A binder to this site on an actinomycete flavin reductase-like domain protein faces mixed chemistry. Arginines and acidic residues lie beside nonpolar and aromatic side chains, so covering the surface means taking water away from charged groups as well as oily ones.

Target sequence: MDISDWPPLGVTAFTEAMAGHAASVAVITTRTPDGKACGLLVSTLCSYSVDPPSVLFAVGRSARSYPALTGCAAFGVHLLDRGHRELADIFAGRVDDKFAAVAWRWHGPVPRLDGVPQFLTCRTRRVVPDGDHAVMIGGVVALETDDDTGPVRDDPLIYYRRRLGSWETVFGDSRSGALTD

Starting nanobody (VHH) sequence: QVQLQESGGGLVQAGGSLRLSCAASGGTFSDYYMAWFRQAPGKAREFAAGISSTGAATDYEDSVKGRFTISRDNAKNTMYLQMNSLKPEDTAVYYCAAGGIPLYNDDYTEDDFEYWGKGTQVTVSS

Modelled complex:
Amino acid sequence: MDISDWPPLGVTAFTEAMAGHAASVAVITTRTPDGKACGLLVSTLCSYSVDPPSVLFAVGRSARSYPALTGCAAFGVHLLDRGHRELADIFAGRVDDKFAAVAWRWHGPVPRLDGVPQFLTCRTRRVVPDGDHAVMIGGVVALETDDDTGPVRDDPLIYYRRRLGSWETVFGDSRSGALTD
Amino acid sequence: QVQLQESGGGLVQAGGSLRLSCAASGGTFSDYYMAWFRQAPGKAREFAAGISSTGAATDYEDSVKGRFTISRDNAKNTMYLQMNSLKPEDTAVYYCAAGGIPLYNDDYTEDDFEYWGKGTQVTVSS
């Protein structure tokens, strides 16, 4: 039987398998055509080239930010760490006005959220619609970082087993029963 | 392991109110996205309301929006569903569920949740 004749994997089996794939999370922000800030949490951010520096991420057609992101010339990328769990909750949810709930400012053409030390400004290079999502491809044109504030080590905020946690939450002392305790 | 126990169900006349509770034990309650699902007679179990681990974000099925309010008290390891203006169509077994943020930014499905309560019956008479 040719691979083209194979049925798609069932949704339950697929989502169970992918829940076991740990991913970092990021908040993507942009400016709407009418000048407002919008954004969403993604677990699909990937750096895939250094020549030129390039990232991609996926946005679902049902997301409120889909029209703004797929039509934008620029977007911001916030690389989240363990201190940003509440920020991630806000941008993953359906809060009516996410930007009323957080501190932020315009940073050139894109919104920048306060308190996130790792921030990329990206130029949209390509939008690839595919099924119920679009893949956004962007060139990274600026990096903003806050100064290191001492011996605190940055732990990425990780999406794993459908939960948000830090490296220690996923792999630390509670790891033997962490995801079941 | 997380264990979940619903309470607060019962019989109520249309237009009335009920408050459901879901008590959690085991695990760290504040790590979990929590939700209420409901199953009407002869129908599939469906998402009704959800609340993020911090309580900062909530979500509601369209048919209950404006009438139901989900909340949580992480200090008491308890989630609540305040149900107002109840209709006969709200008759169902209501299940408490705990899990994580949906992998995809669509509807919360049963596949997004690891732990489930046994359910509590809500019956709305006309």

All structures and binding effects are computed, and none has been tested experimentally. Numbering runs sequentially along each chain, not by an antibody scheme. Each variant is built from and compared with the reference, the best binder so far.

## Variant 1

The binder receives phenylalanine in place of Tyr32 (CDR1) and threonine in place of Asn105 (CDR3). Tyr32 lies against target Arg163 and hydrogen-bonds to it, while Asn105 has no stable partner. Against the reference, predicted binding is equivalent, and neither edit is kept. Phe32 retains the packing, Thr105 hydrogen-bonds to target Ser62, and binder Asp106 pairs with target Arg64, without net benefit.

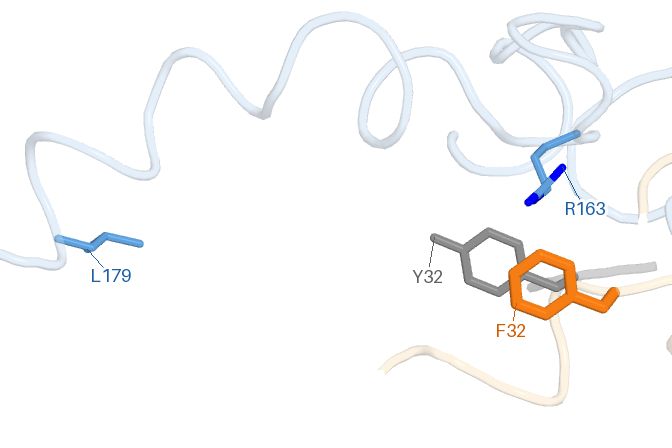
Phenylalanine (orange) in place of Tyr32 (gray), with target Arg163 and Leu179 (blue). These views use one predicted model apiece and draw its polar contacts as dashes; the description keeps to bonds found in a majority of the models.

## Variant 2

This variant has lysine in place of Ala57 (CDR2), which grazes target Asp89 and Val95, and glutamate in place of Tyr115 (CDR3), which makes no lasting contact. Prediction places it below the reference. No reliable bound structure emerges, leaving the cause unresolved.

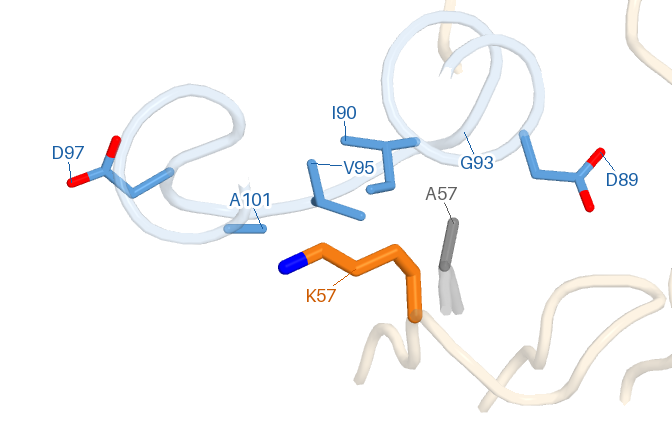
Lysine in place of Ala57, with target Asp89 and Val95.

## Variant 3

Lysine goes in place of Gly26, a CDR1 residue without a steady target partner. Relative to the reference, the variant is expected to bind about the same and is set aside. Lys26 also stays unengaged, which may explain the result, although elsewhere binder Glu114 gains a salt bridge to target Arg162 and binder Asp31 loses its backbone hydrogen bond to target Arg85.

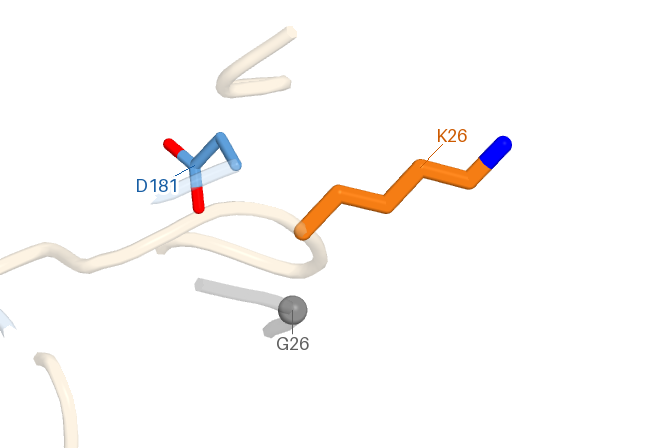
Lysine in place of Gly26, with target Asp181.

## Variant 4

The edits are tryptophan in place of Tyr32, the partner of target Arg163, and tyrosine in place of Gly99 (CDR3), which has no regular contact. In the model, the pair seems to hurt binding. Added bulk could crowd the loops, but the complex is too uncertain to show this.

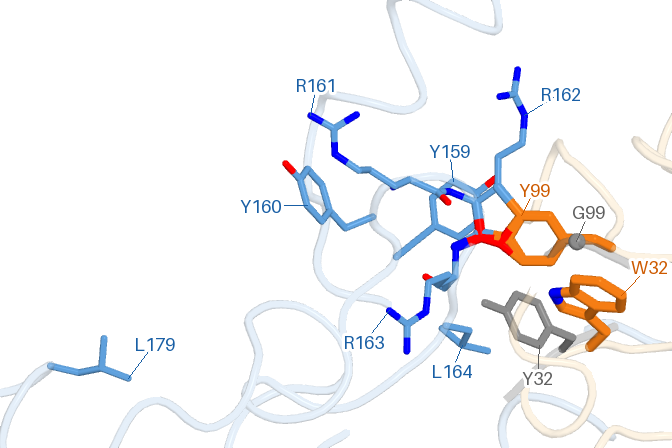
Tyrosine in place of Gly99 and tryptophan in place of Tyr32, with target Tyr159 through Leu164.

## Variant 5

Isoleucine in place of Tyr32 accompanies two CDR3 edits, threonine in place of Ile101 and tryptophan in place of Tyr104. Tyr32 contacts target Arg163, and Tyr104 target Thr15. Ile101 rests on target Leu164 while its backbone hydrogen-bonds to target Tyr159 and Arg162. Predicted binding is weaker than the reference's. The new contacts are undefined; reduced nonpolar surface at position 101 is one possible cause.

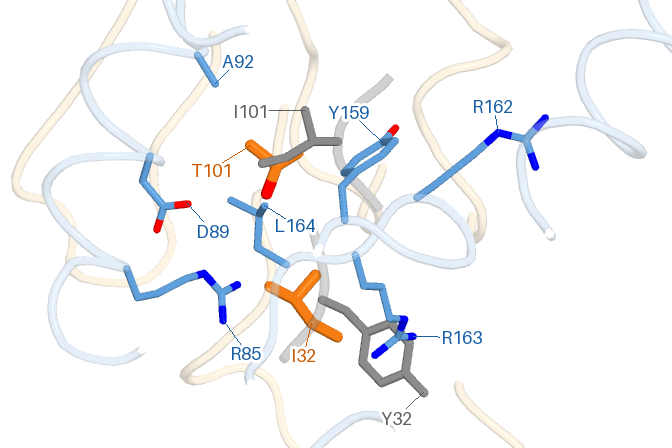
Threonine in place of Ile101 and isoleucine in place of Tyr32, with target Tyr159, Arg163 and Leu164.

## Variant 6

Valine goes in place of Asp31 (CDR1), which holds target Arg85 through a salt bridge and a backbone hydrogen bond. Computation puts the variant level with the reference, which stays. Val31 leans on target Arg163 instead, suggesting that the salt bridge is replaceable.

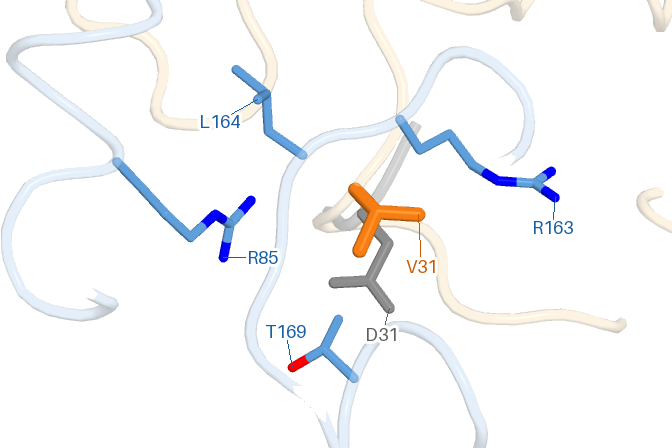
Valine in place of Asp31, with target Arg85 and Arg163.

## Variant 7

This variant has isoleucine in place of Ala57 and, in CDR3, valine in place of Asp106 and leucine in place of Phe113. Ala57 skims target Asp89 and Val95, Asp106 skims target Ser62 and Arg94, and Phe113 has no persistent contact. It is predicted to bind worse than the reference. Without a dependable structure, no single edit can be blamed.

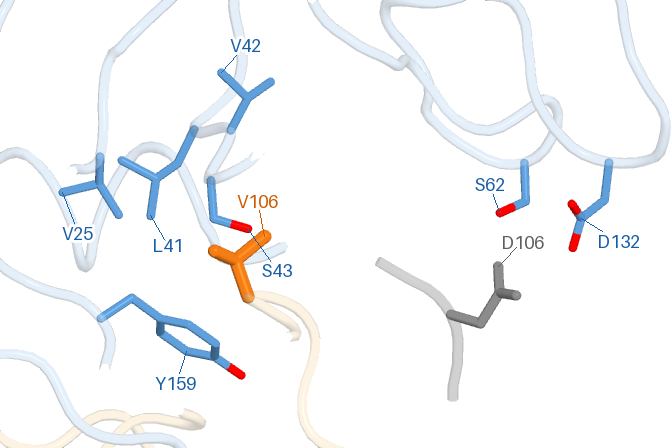
Valine in place of Asp106, overlaid on the reference's pose, with target Leu41, Ser43 and Ser62.

## Variant 8

Arginine goes in place of both Ser52 (CDR2), which sits against target Asp89, and Asp106, which brushes target Ser62 and Arg94. The pair seems neutral for modelled binding and is not kept. Arg52 extends to target Ala92 and Gly93, hydrogen-bonding to the former's backbone, while Arg106 finds no stable partner. Lost bonds from binder Asp31 to target Arg85 and binder Asp59 to target Arg94 may offset the gain.

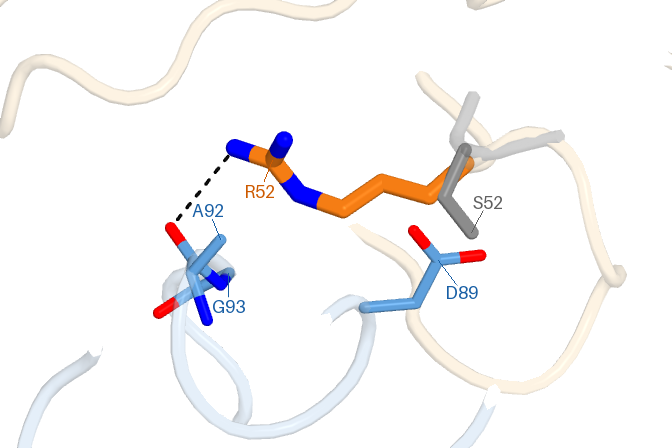
Arginine in place of Ser52, with target Asp89, Ala92 and Gly93.

## Variant 9

CDR3 receives threonine in place of Gly100, which lightly touches target Arg162 and Arg163, and methionine in place of Leu103, which lies on target Tyr159. Predicted binding is equivalent, so the reference stands. The binder shifts, Thr100 meets target Arg162, and Met103 spreads over target Leu41, Val42, Ser43 and Tyr159. This wider packing may be cancelled as binder Ile101 loses its backbone bond to target Arg162 and binder Asp59 nears the like-charged target Asp96.

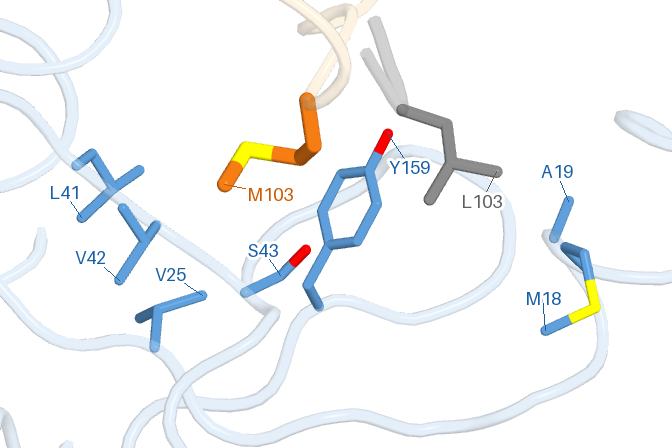
Methionine in place of Leu103, with target Leu41, Val42, Ser43 and Tyr159.

## Variant 10

Phenylalanine in place of Tyr32 now appears alone, removing the hydroxyl that bonds to target Arg163. Prediction places it level with the reference, and tyrosine stays. The ring only grazes that arginine, so the hydrogen bond appears to contribute little.

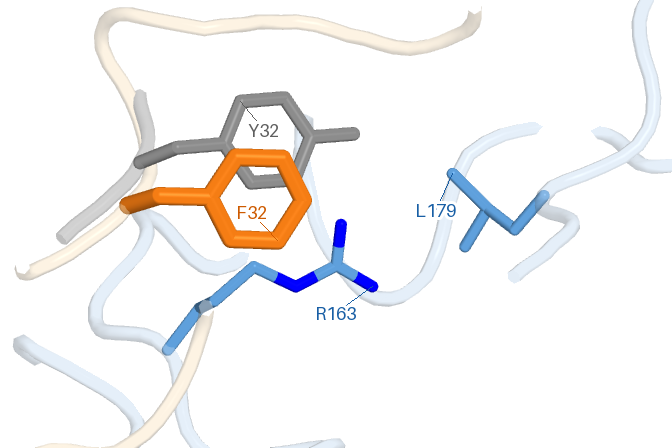
Phenylalanine in place of Tyr32, with target Arg163 and Leu179.

## Variant 11

Leucine in place of Ile101 joins methionine in place of Leu103. Ile101 contacts target Tyr159, Arg162 and Leu164, and Leu103 contacts the same tyrosine. The variant is predicted to bind better and becomes the reference.

Leu101 nestles against target Leu41, Tyr159 and Leu164, keeping its backbone bond to the tyrosine, on which Met103 also rests. As the binder shifts, its Ser52 and Thr54 gain hydrogen bonds to target Glu86, Thr54 loses those to target Asp89, and its Asp59 trades a salt bridge with target Arg94 for a bond to that residue's backbone. Leucine branches farther from the backbone than isoleucine and may fit this nonpolar patch better, though neither edit is tested alone.

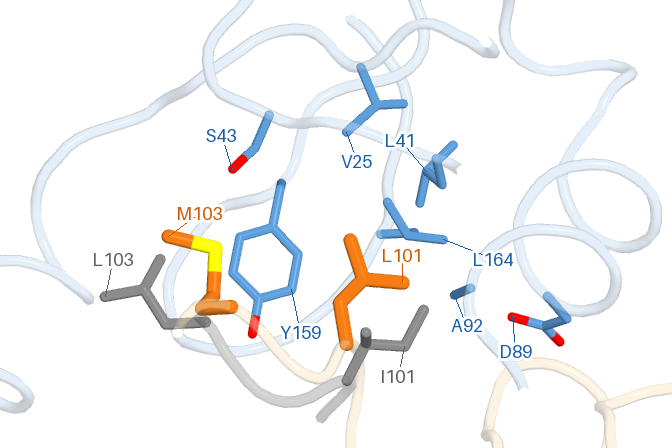
Leucine in place of Ile101 and methionine in place of Leu103, with target Leu41, Tyr159 and Leu164.

## Variant 12

The edits are alanine in place of Ser53 (CDR2), leucine in place of Met103 and aspartate in place of Glu114 (CDR3). Ser53 hydrogen-bonds to target Glu86 and Asp89, Met103 touches target Tyr159, and Glu114 lies against target Arg162 while pairing with Arg163. Together they seem to hurt modelled binding. The geometry is uncertain, but the shorter aspartate might miss its salt bridge, or leucine might fit less well than flexible methionine.

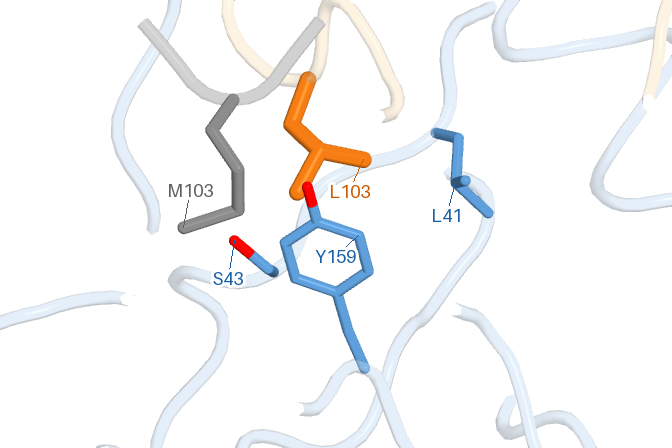
Leucine in place of Met103, with target Leu41, Ser43 and Tyr159.

## Variant 13

Proline goes in place of Asp31, whose backbone bonds to target Arg85, and tryptophan in place of Tyr104, which sits on target Phe14 and Thr15. Against the reference, predicted binding is far weaker. No trustworthy complex results. Proline may distort CDR1, or tryptophan may be too large; both variants containing Trp104 fare worse, but neither isolates it.

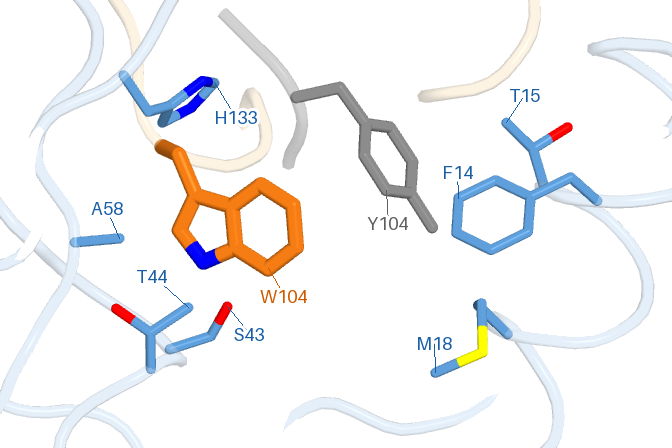
Tryptophan in place of Tyr104, overlaid on the reference's pose, with target Phe14, Thr15 and Met18.

## Variant 14

This variant has alanine in place of Ser52, arginine in place of Pro102 (CDR3) and tyrosine in place of Phe113. Ser52 bonds to target Glu86 and touches Asp89, Pro102 rests on target Ala92, and Phe113 brushes target Arg162. Computation places the variant above the reference, and all three edits carry forward.

Ala52 stays against target Asp89, Tyr113 has no steady contact, and Arg102 lies along target Arg162 despite their like charges. The binder repositions, gaining hydrogen bonds from its Tyr33 to target Asp89 and its Ser30 backbone to target Arg85, while losing others from its Asp31, Ser53 and Thr54. Arginines can stack, and the new position may help, but the contacts do not clearly explain the gain.

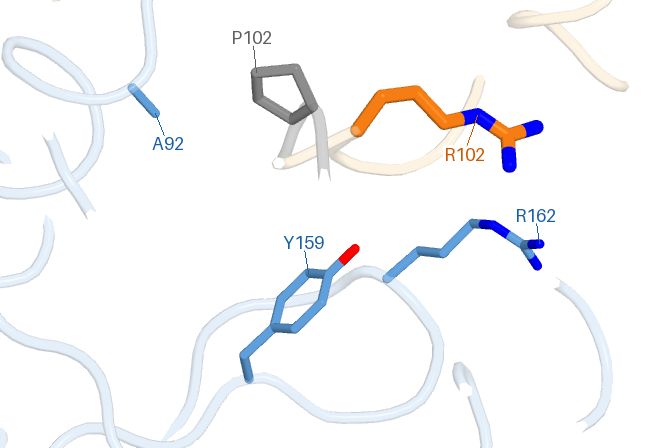
Arginine in place of Pro102, with target Ala92, Tyr159 and Arg162.

## Variant 15

The single edit is alanine in place of Ser53, which now hydrogen-bonds to target Arg85. Relative to the reference, it is predicted to bind better and is kept. Ala53 only skims target Arg85 and Asp89, while binder Thr54 gains packing against that aspartate. Removing the hydroxyl may lower the cost of shedding water or let CDR2 settle closer. The loss in variant 12 therefore probably reflects its other edits or its different background.

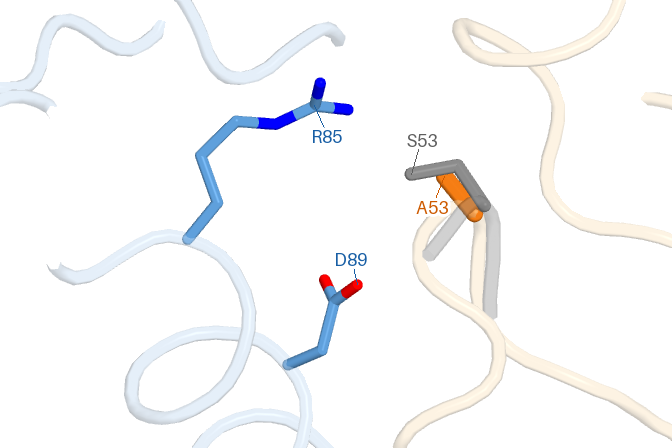
Alanine in place of Ser53, with target Arg85 and Asp89.

## Final design and target preferences

Variant 15 is the best overall, with far better predicted binding than the start and a confidently modelled interface. It carries Ala52, Ala53, Leu101, Arg102, Met103 and Tyr113.

Final sequence: QVQLQESGGGLVQAGGSLRLSCAASGGTFSDYYMAWFRQAPGKAREFAAGIAATGAATDYEDSVKGRFTISRDNAKNTMYLQMNSLKPEDTAVYYCAAGGLRMYNDDYTEDDYEYWGKGTQVTVSS

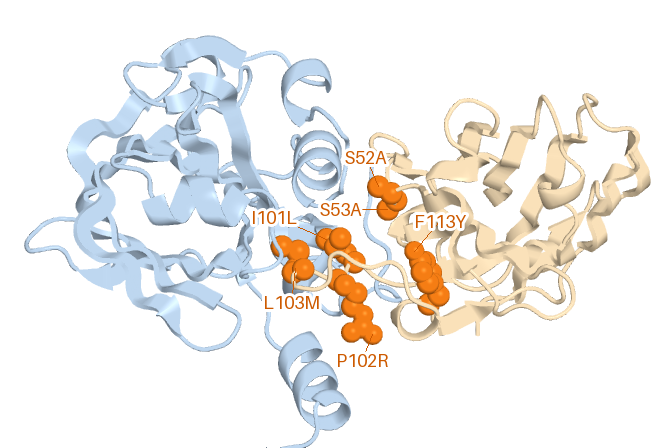
The final complex, with the target pale blue, the binder pale orange and side chains that differ from the start as orange spheres.

The predictions favor nonpolar CDR3 side chains, leucine at 101 together with methionine at 103, over target Leu41, Val42, Tyr159 and Leu164, with the backbone of 101 bonded to target Tyr159 and Arg162. Around target Asp89, they favor small alanines at binder positions 52 and 53, with Tyr33 and Thr54 supplying hydrogen bonds. Salt bridges complete the modelled interface: binder Asp31, Asp107 and framework Lys65 pair with target Arg163, Arg94 and Asp96, respectively. Binder Arg102 and Tyr113 are supported only as part of a group.

The predictions disfavor combinations that put bulky residues at binder positions 57 or 99, tryptophan at 32 or 104, proline at 31 or threonine at 101, although none is tested singly. Added polar contacts do not reliably improve predicted binding, and close fit appears to matter more.